# Reading an Antibody Interface on a DUF1059 Domain Protein, One Swap at a Time

## The starting design and how it sits

The target is a DUF1059 domain-containing protein from Campylobacterota. The binder is an antibody Fv, made of a heavy-chain variable domain (HC) and a light-chain variable domain (LC). Structures and outcomes alike are computed, not measured: the effect of each swap is inferred from how a structure prediction model rates the modelled interface.

Target sequence: MSKVKIQNACSCVLKCGMAEVQEFDTSESAKKEAEKMFATMNREFCSKHDFTLTERFGDFTIFIKARR

Starting design, HC then LC: VH: QVQLVQSGAEVKKPGSSVKVSCKASGGSISTGALSWVRQAPGQGLEWMGWIIPDFDVTNYAQKFQGRVIITADESSNTAYMELNSLKSEDTAVYYCAKDVTTDSDDSGKKTPQYDVIWGQGTMVTVSS VL: DIVLTQTPLSLPVSLGDQASISCRSSQSTLDIDLGLTLHWYLQKPGQSPKLLIYKVSNRVSGVPDRFSGSGSGTDFTLKISRVEAEDLGVYFCSQERIGDTITFGAGTKLELK

Residues are numbered sequentially along each chain, not by an antibody scheme.

In the starting model, both chains gather around target Phe57. HC Tyr114 and Val116 pack on it, as do LC His39, Leu51, Tyr54 and Lys55. Beside it, target Arg56 forms salt bridges with HC Asp99 and LC Glu96, while LC Lys55 pairs with target Asp59. CDR-H2 reaches away from this center: Trp50 and Ile52 pack on target Thr54, and Phe55 on Lys31, Glu35, Leu53, Thr54 and Phe60.

Each candidate below changes the running best, which at first is this starting design.

## CDR-H2, the heavy chain's second loop

What happens when HC Ile52, in the middle of CDR-H2, is swapped from Ile52 to Leu? Predicted affinity stays about level, so the running best keeps Ile52. The old side chain packs on target Thr54; Leu packs there and on Glu55 too. Nearby, HC Phe55 gives up Thr54 and picks up Ala34. The two side chains are equally greasy and similar in size, which probably explains the small effect.

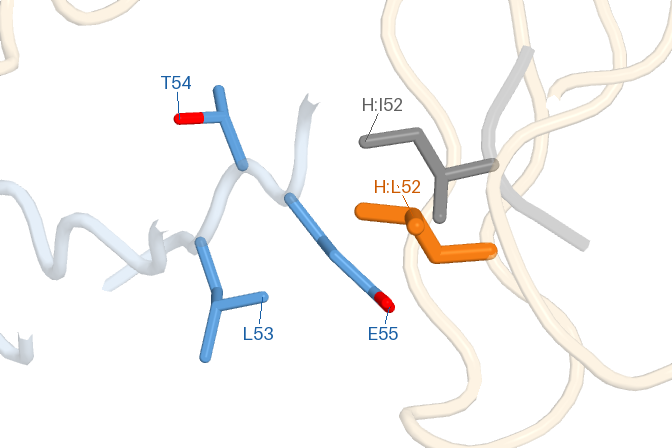
Close-up of HC Ile52 to Leu, with the old side chain in gray, the new one in orange and target Leu53, Thr54 and Glu55 in blue. These views use one predicted model apiece and draw its polar contacts as dashes; only those that persist from model to model count as bonds in the text.

HC Val57 lies at the far end of the same loop. What does Val57 to Pro do? It leaves predicted affinity about where it was, and Val57 stays. Val57 only grazes target Leu53, and Pro57 finds no lasting contact. The whole pose shifts, though: HC Trp50 trades Thr54 for Phe63, Ile52 gains Phe63, and Phe55 loses Leu53 and Thr54. With so much moving, the contacts don't show how these changes balance.

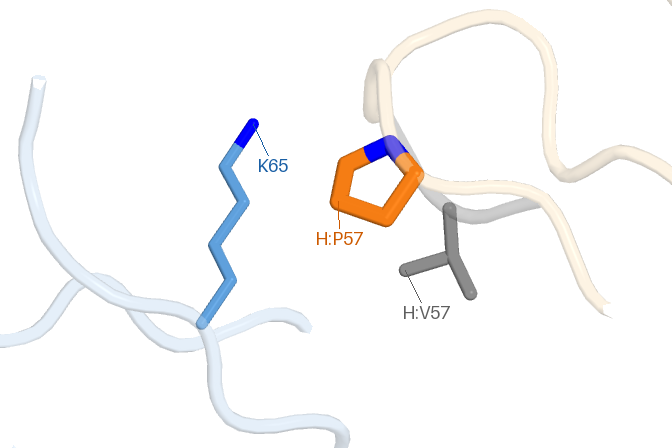
Close-up of HC Val57 to Pro, with the old binder laid onto the new pose and target Lys65 drawn.

And if the same residue goes from Val57 to Ile? This candidate is predicted to bind more tightly, by a plain margin, and it becomes the running best. Where Val57 has only a glancing contact, Ile57 packs on target Phe63. The pose shifts here as well, bringing HC Ile52 onto Phe63 and Phe55 onto Thr52, and easing HC Asp103 away from the like charge of target Glu28. The larger apolar side chain likely helps by meeting Phe63, but its share can't be separated from that of the new pose.

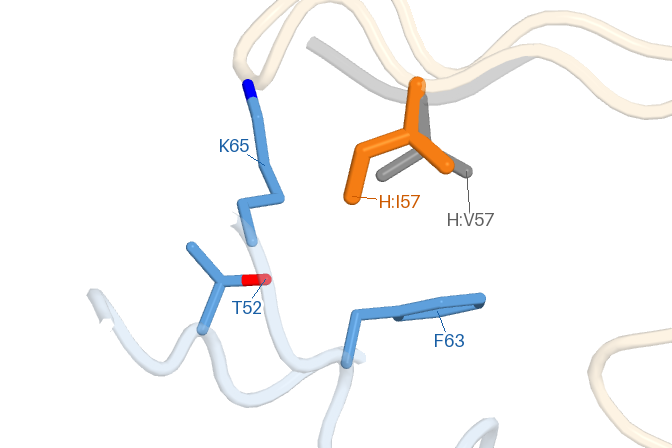
Close-up of HC Val57 to Ile, with the old binder laid onto the new pose and target Thr52, Phe63 and Lys65 drawn.

## CDR-L3, the light chain's third loop

LC Gly99 sits near target Gln7, Thr61 and Phe63, with only slight contact. What does a large aromatic do there, in the swap Gly99 to Tyr? Predicted affinity falls, and the glycine stays. Tyr99 makes many contacts of its own, packing on Thr54, Glu55, Arg56, Thr61 and Phe63 and hydrogen bonding to the backbone of Glu55. Yet LC Ile98 next door loses its packing on target Lys5. Perhaps the bulk disturbs its neighbors.

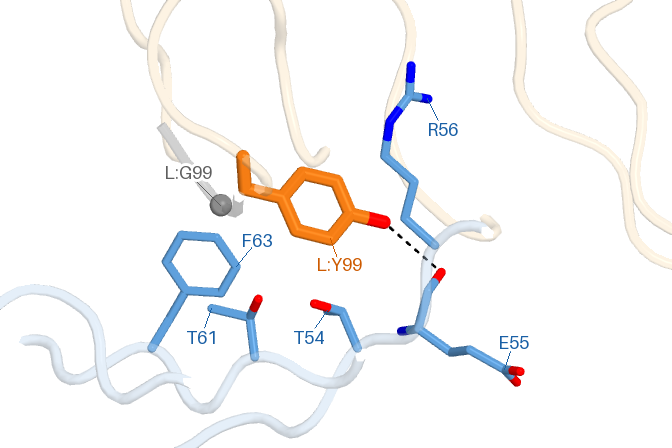
Close-up of LC Gly99 to Tyr, with target Thr54, Glu55, Arg56, Thr61 and Phe63 drawn.

LC Glu96 comes slightly earlier in this loop. How does Glu96 to Leu fare? It is predicted to weaken binding, so Glu96 remains. The glutamate packs on target Arg56 and forms a salt bridge with it; Leu96 packs on Phe57 instead. HC Asp99 also stops packing on Arg56. The likely cost is the lost charge pairing, which an apolar side chain cannot replace.

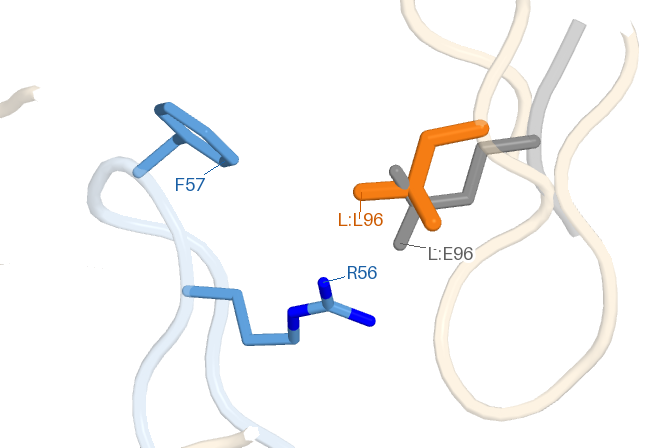
Close-up of LC Glu96 to Leu, with target Arg56 and Phe57 drawn.

Would a much smaller side chain suit LC position 99, as in Gly99 to Ser? This candidate, too, is predicted to bind more weakly, and Gly99 stays. Ser99 gains a hydrogen bond to target Thr61 and packs on Thr61 and Phe63, so the contacts alone don't explain the drop. Since a large and a small side chain both cost affinity, the position may simply favor having none.

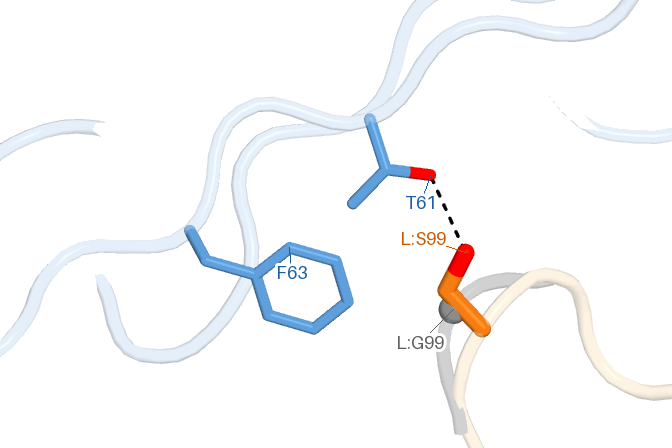
Close-up of LC Gly99 to Ser, with target Thr61 and Phe63 drawn.

## CDR-H3 and its neighbor, CDR-H2

HC Asp99 opens the contact surface of CDR-H3. What follows from Asp99 to Ala? Predicted affinity rises plainly, and Ala99 joins Ile57 in the running best. Asp99 packs on target Arg56 and holds a salt bridge with it; Ala99 keeps the packing, adds Phe57, and gives up the charge pair. HC Phe55 also settles against Asp50, Phe51 and Phe63, while HC Tyr114 loses hydrogen bonds to Glu55 and the Gly58 backbone. Why a lost salt bridge should help is not clear from the contacts, though a small apolar side chain may sit more easily beside Phe57.

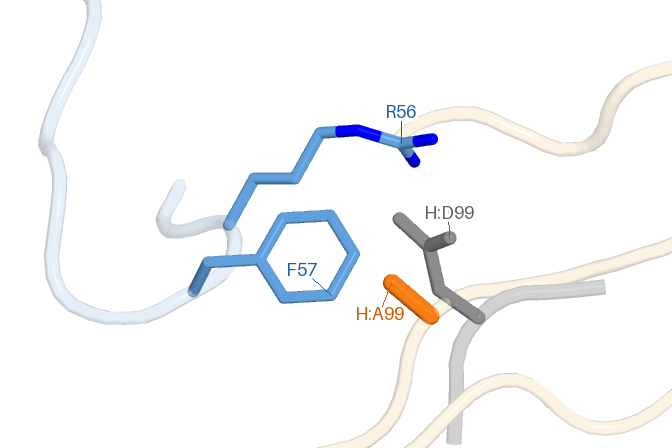
Close-up of HC Asp99 to Ala, with target Arg56 and Phe57 drawn.

HC Trp50, at the start of CDR-H2, now packs on target Phe63. What does Trp50 to Ile do? Predicted affinity drops sharply, and the tryptophan stays. Ile50 has no lasting target contact, and HC Ile52 loses its packing on Thr54. The smaller, non-aromatic side chain probably cannot fill the space the tryptophan occupies against Phe63.

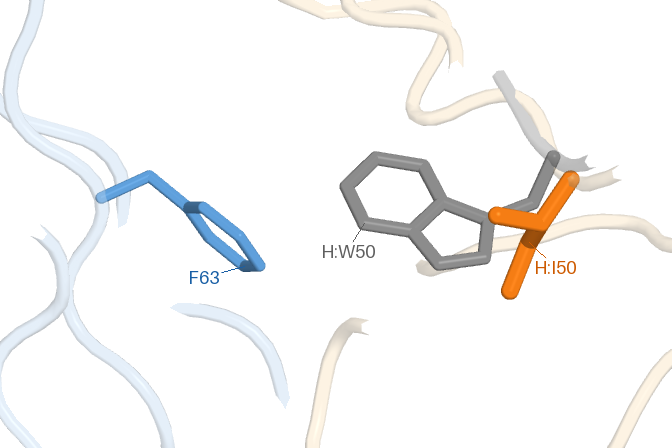
Close-up of HC Trp50 to Ile, with target Phe63 drawn.

Back in CDR-H3, HC Thr101 faces target Glu55. What changes with Thr101 to Ile? Very little: predicted affinity is about the same, and Thr101 stays. Threonine hydrogen bonds to Glu55 and packs on it, whereas isoleucine can only pack. In the new model HC Tyr114 hydrogen bonds to Glu55 and to the backbone of Gly58, which may make up for the loss.

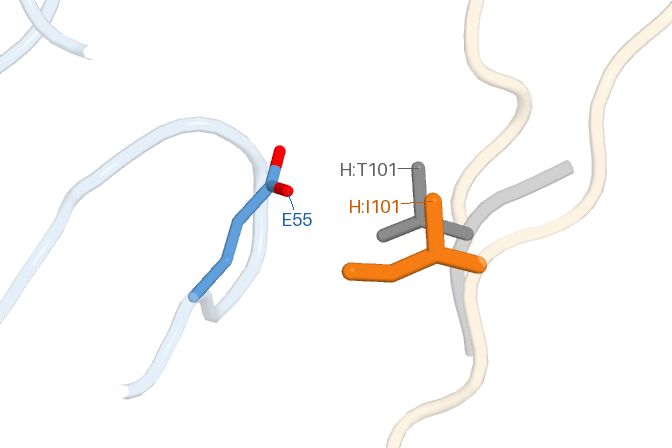
Close-up of HC Thr101 to Ile, with target Glu55 drawn.

## CDR-L1, the light chain's first loop

LC Leu34 lies at the edge of the interface. Does trimming it, Leu34 to Ala, matter? Predicted affinity is essentially unchanged, and Leu34 stays. Leucine has only a faint contact with target Lys5, and alanine has none, so there is little to lose.

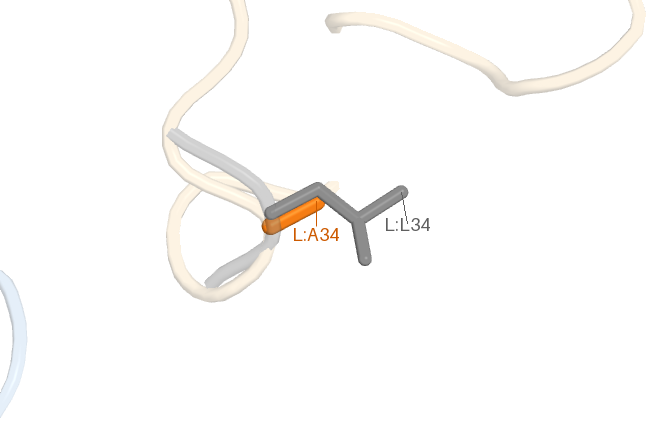
Close-up of LC Leu34 to Ala, with no target residue close enough to be drawn.

LC Thr37 is in the same loop, near target Asp59. What does Thr37 to Ser do? This candidate comes out level with the running best, which keeps Thr37. Both side chains touch Asp59 only lightly, and both carry a hydroxyl. The backbone of LC Leu36 gains a hydrogen bond to Lys3, without a visible gain in predicted affinity.

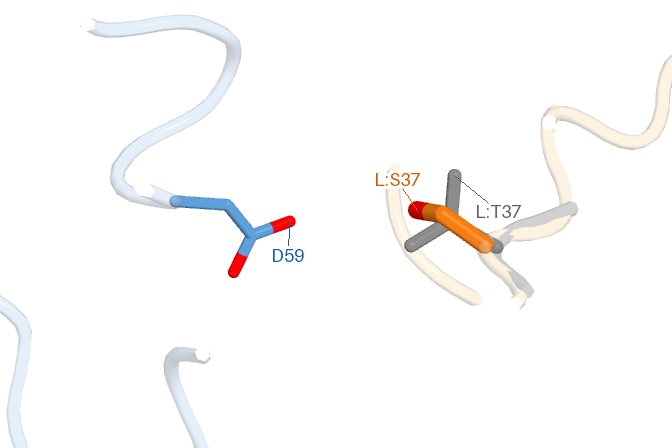
Close-up of LC Thr37 to Ser, with target Asp59 drawn.

## CDR-L3 again, in the current background

The running best now carries HC Ala99. Does LC Gly99 to Tyr behave differently in this setting? No: it is again predicted to weaken binding, and Gly99 stays. Tyr99 packs on target Thr54, Arg56, Thr61 and Phe63, with hydrogen bonds to Thr54 and the Glu55 backbone. Meanwhile HC Trp50 loses Phe63, HC Ile52 loses Thr54 and LC Ile98 loses Lys5. The big ring seems to gain its contacts at its neighbors' expense.

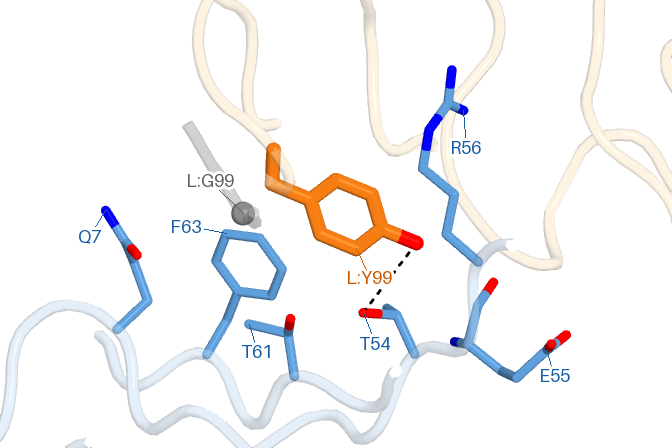
Close-up of LC Gly99 to Tyr, with target Gln7, Thr54, Glu55, Arg56, Thr61 and Phe63 drawn.

LC Ile102 is near the end of the loop. What does Ile102 to Pro do? Predicted affinity decreases sharply, and Ile102 is kept. The isoleucine itself only brushes target Arg56, and Pro102 has no steady contact. The larger change is at LC Ile98, which loses its packing on Lys3, Lys5 and Asp59. Proline restricts the backbone, so it may be reshaping the loop.

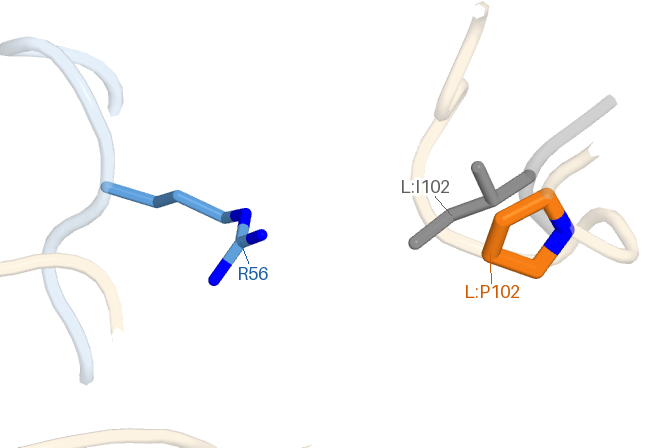
Close-up of LC Ile102 to Pro, with target Arg56 drawn.

## Anchors across both chains

HC Tyr114, in CDR-H3, packs on target Phe57 and Gly58. How does Tyr114 to His compare? Predicted affinity barely moves, and Tyr114 stays. His114 keeps Phe57 and loses Gly58. Both side chains are aromatic, which may be what matters here.

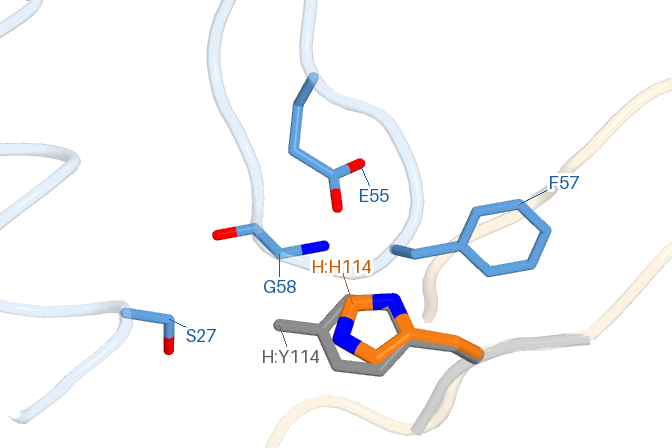
Close-up of HC Tyr114 to His, with target Ser27, Glu55, Phe57 and Gly58 drawn.

LC Ile32, in CDR-L1, packs on target Glu23. Does Ile32 to Leu change the picture? The prediction is about even, and Ile32 stays. Leu32 packs on Lys3 and Val21 as well as Glu23, yet the added contacts bring no clear benefit. The two side chains are close in size and polarity.

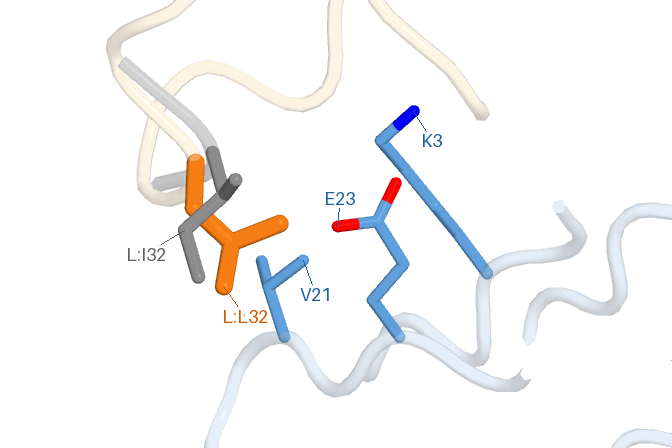
Close-up of LC Ile32 to Leu, with target Lys3, Val21 and Glu23 drawn.

HC Phe55, in CDR-H2, now packs on target Asp50, Phe51, Thr52, Phe63, Ile64 and Lys65, and its backbone hydrogen bonds to Lys65. What if Phe55 becomes Leu? Predicted affinity holds about steady, and Phe55 remains. Leu55 loses Phe63 and Ile64 but keeps the other contacts, while HC Asp54 gains a hydrogen bond to Thr52. A sizeable apolar side chain appears to be enough.

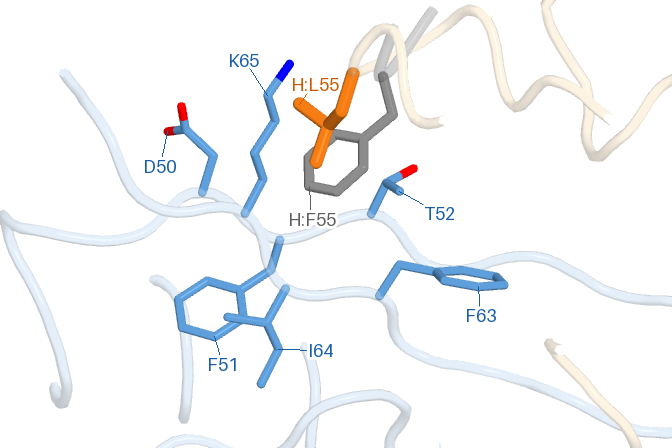
Close-up of HC Phe55 to Leu, with target Asp50, Phe51, Thr52, Phe63, Ile64 and Lys65 drawn.

LC Ile98, in CDR-L3, packs on target Lys3, Lys5 and Asp59, and its backbone hydrogen bonds to Lys5. What does Ile98 to Lys do? It is predicted to bind far more weakly, and Ile98 stays. Lys98 keeps none of these contacts. Placing a positive charge beside two target lysines likely causes repulsion.

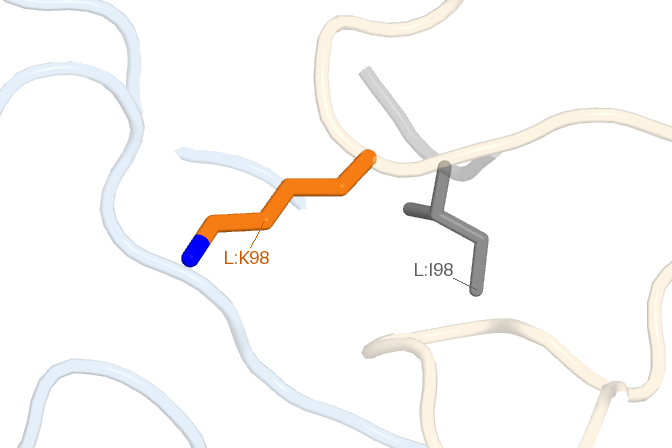
Close-up of LC Ile98 to Lys, with the old binder laid onto the new pose and no target residue close enough to be drawn.

## What this target wants from a binder

The overall best is the starting design with two swaps, HC Val57 to Ile and HC Asp99 to Ala. It is predicted to bind far more tightly than the start, and its modelled interface is held with moderate confidence.

Final design, HC then LC: VH: QVQLVQSGAEVKKPGSSVKVSCKASGGSISTGALSWVRQAPGQGLEWMGWIIPDFDITNYAQKFQGRVIITADESSNTAYMELNSLKSEDTAVYYCAKAVTTDSDDSGKKTPQYDVIWGQGTMVTVSS VL: DIVLTQTPLSLPVSLGDQASISCRSSQSTLDIDLGLTLHWYLQKPGQSPKLLIYKVSNRVSGVPDRFSGSGSGTDFTLKISRVEAEDLGVYFCSQERIGDTITFGAGTKLELK

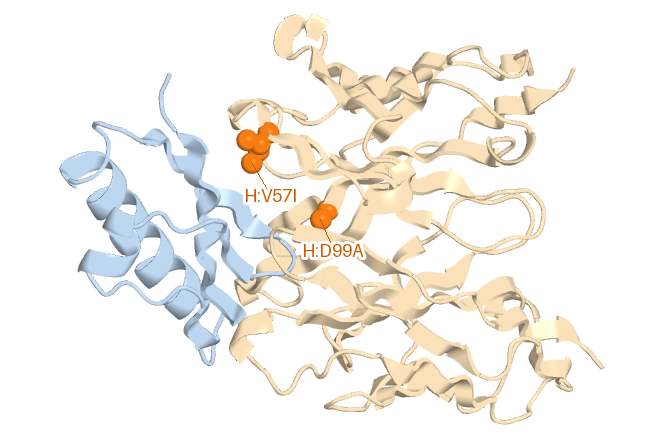
The whole final complex, with the target in pale blue, the binder in pale orange and the side chains that differ from the start as orange spheres.

The predictions favor an apolar CDR-H2 against target Phe63. Trp50 looks hardest to replace, at least with isoleucine. Position 57 favors Ile over Val or Pro, though a shift in pose clouds the reason. Position 55 accepts Phe or Leu, and position 52, tested only in the starting design, accepts Ile or Leu.

In CDR-H3, the predictions favor Ala over Asp at position 99. Position 114 accepts either aromatic tried, Tyr or His, against target Phe57, and position 101 tolerates Thr or Ile beside Glu55.

On the light chain, they favor keeping an acid at position 96 for target Arg56; that swap was tested while HC Asp99 was still present. Position 98 favors apolar Ile and disfavors Lys near Lys3 and Lys5. Position 99 favors Gly over both Ser and Tyr, even though each adds contacts, and Pro is best avoided at position 102. The CDR-L1 swaps at positions 32, 34 and 37 change little.

Two broader lessons follow. More contacts do not guarantee a better prediction, and a salt bridge is worth testing rather than assuming: losing one goes with weaker predicted binding at LC position 96, but with stronger predicted binding at HC position 99.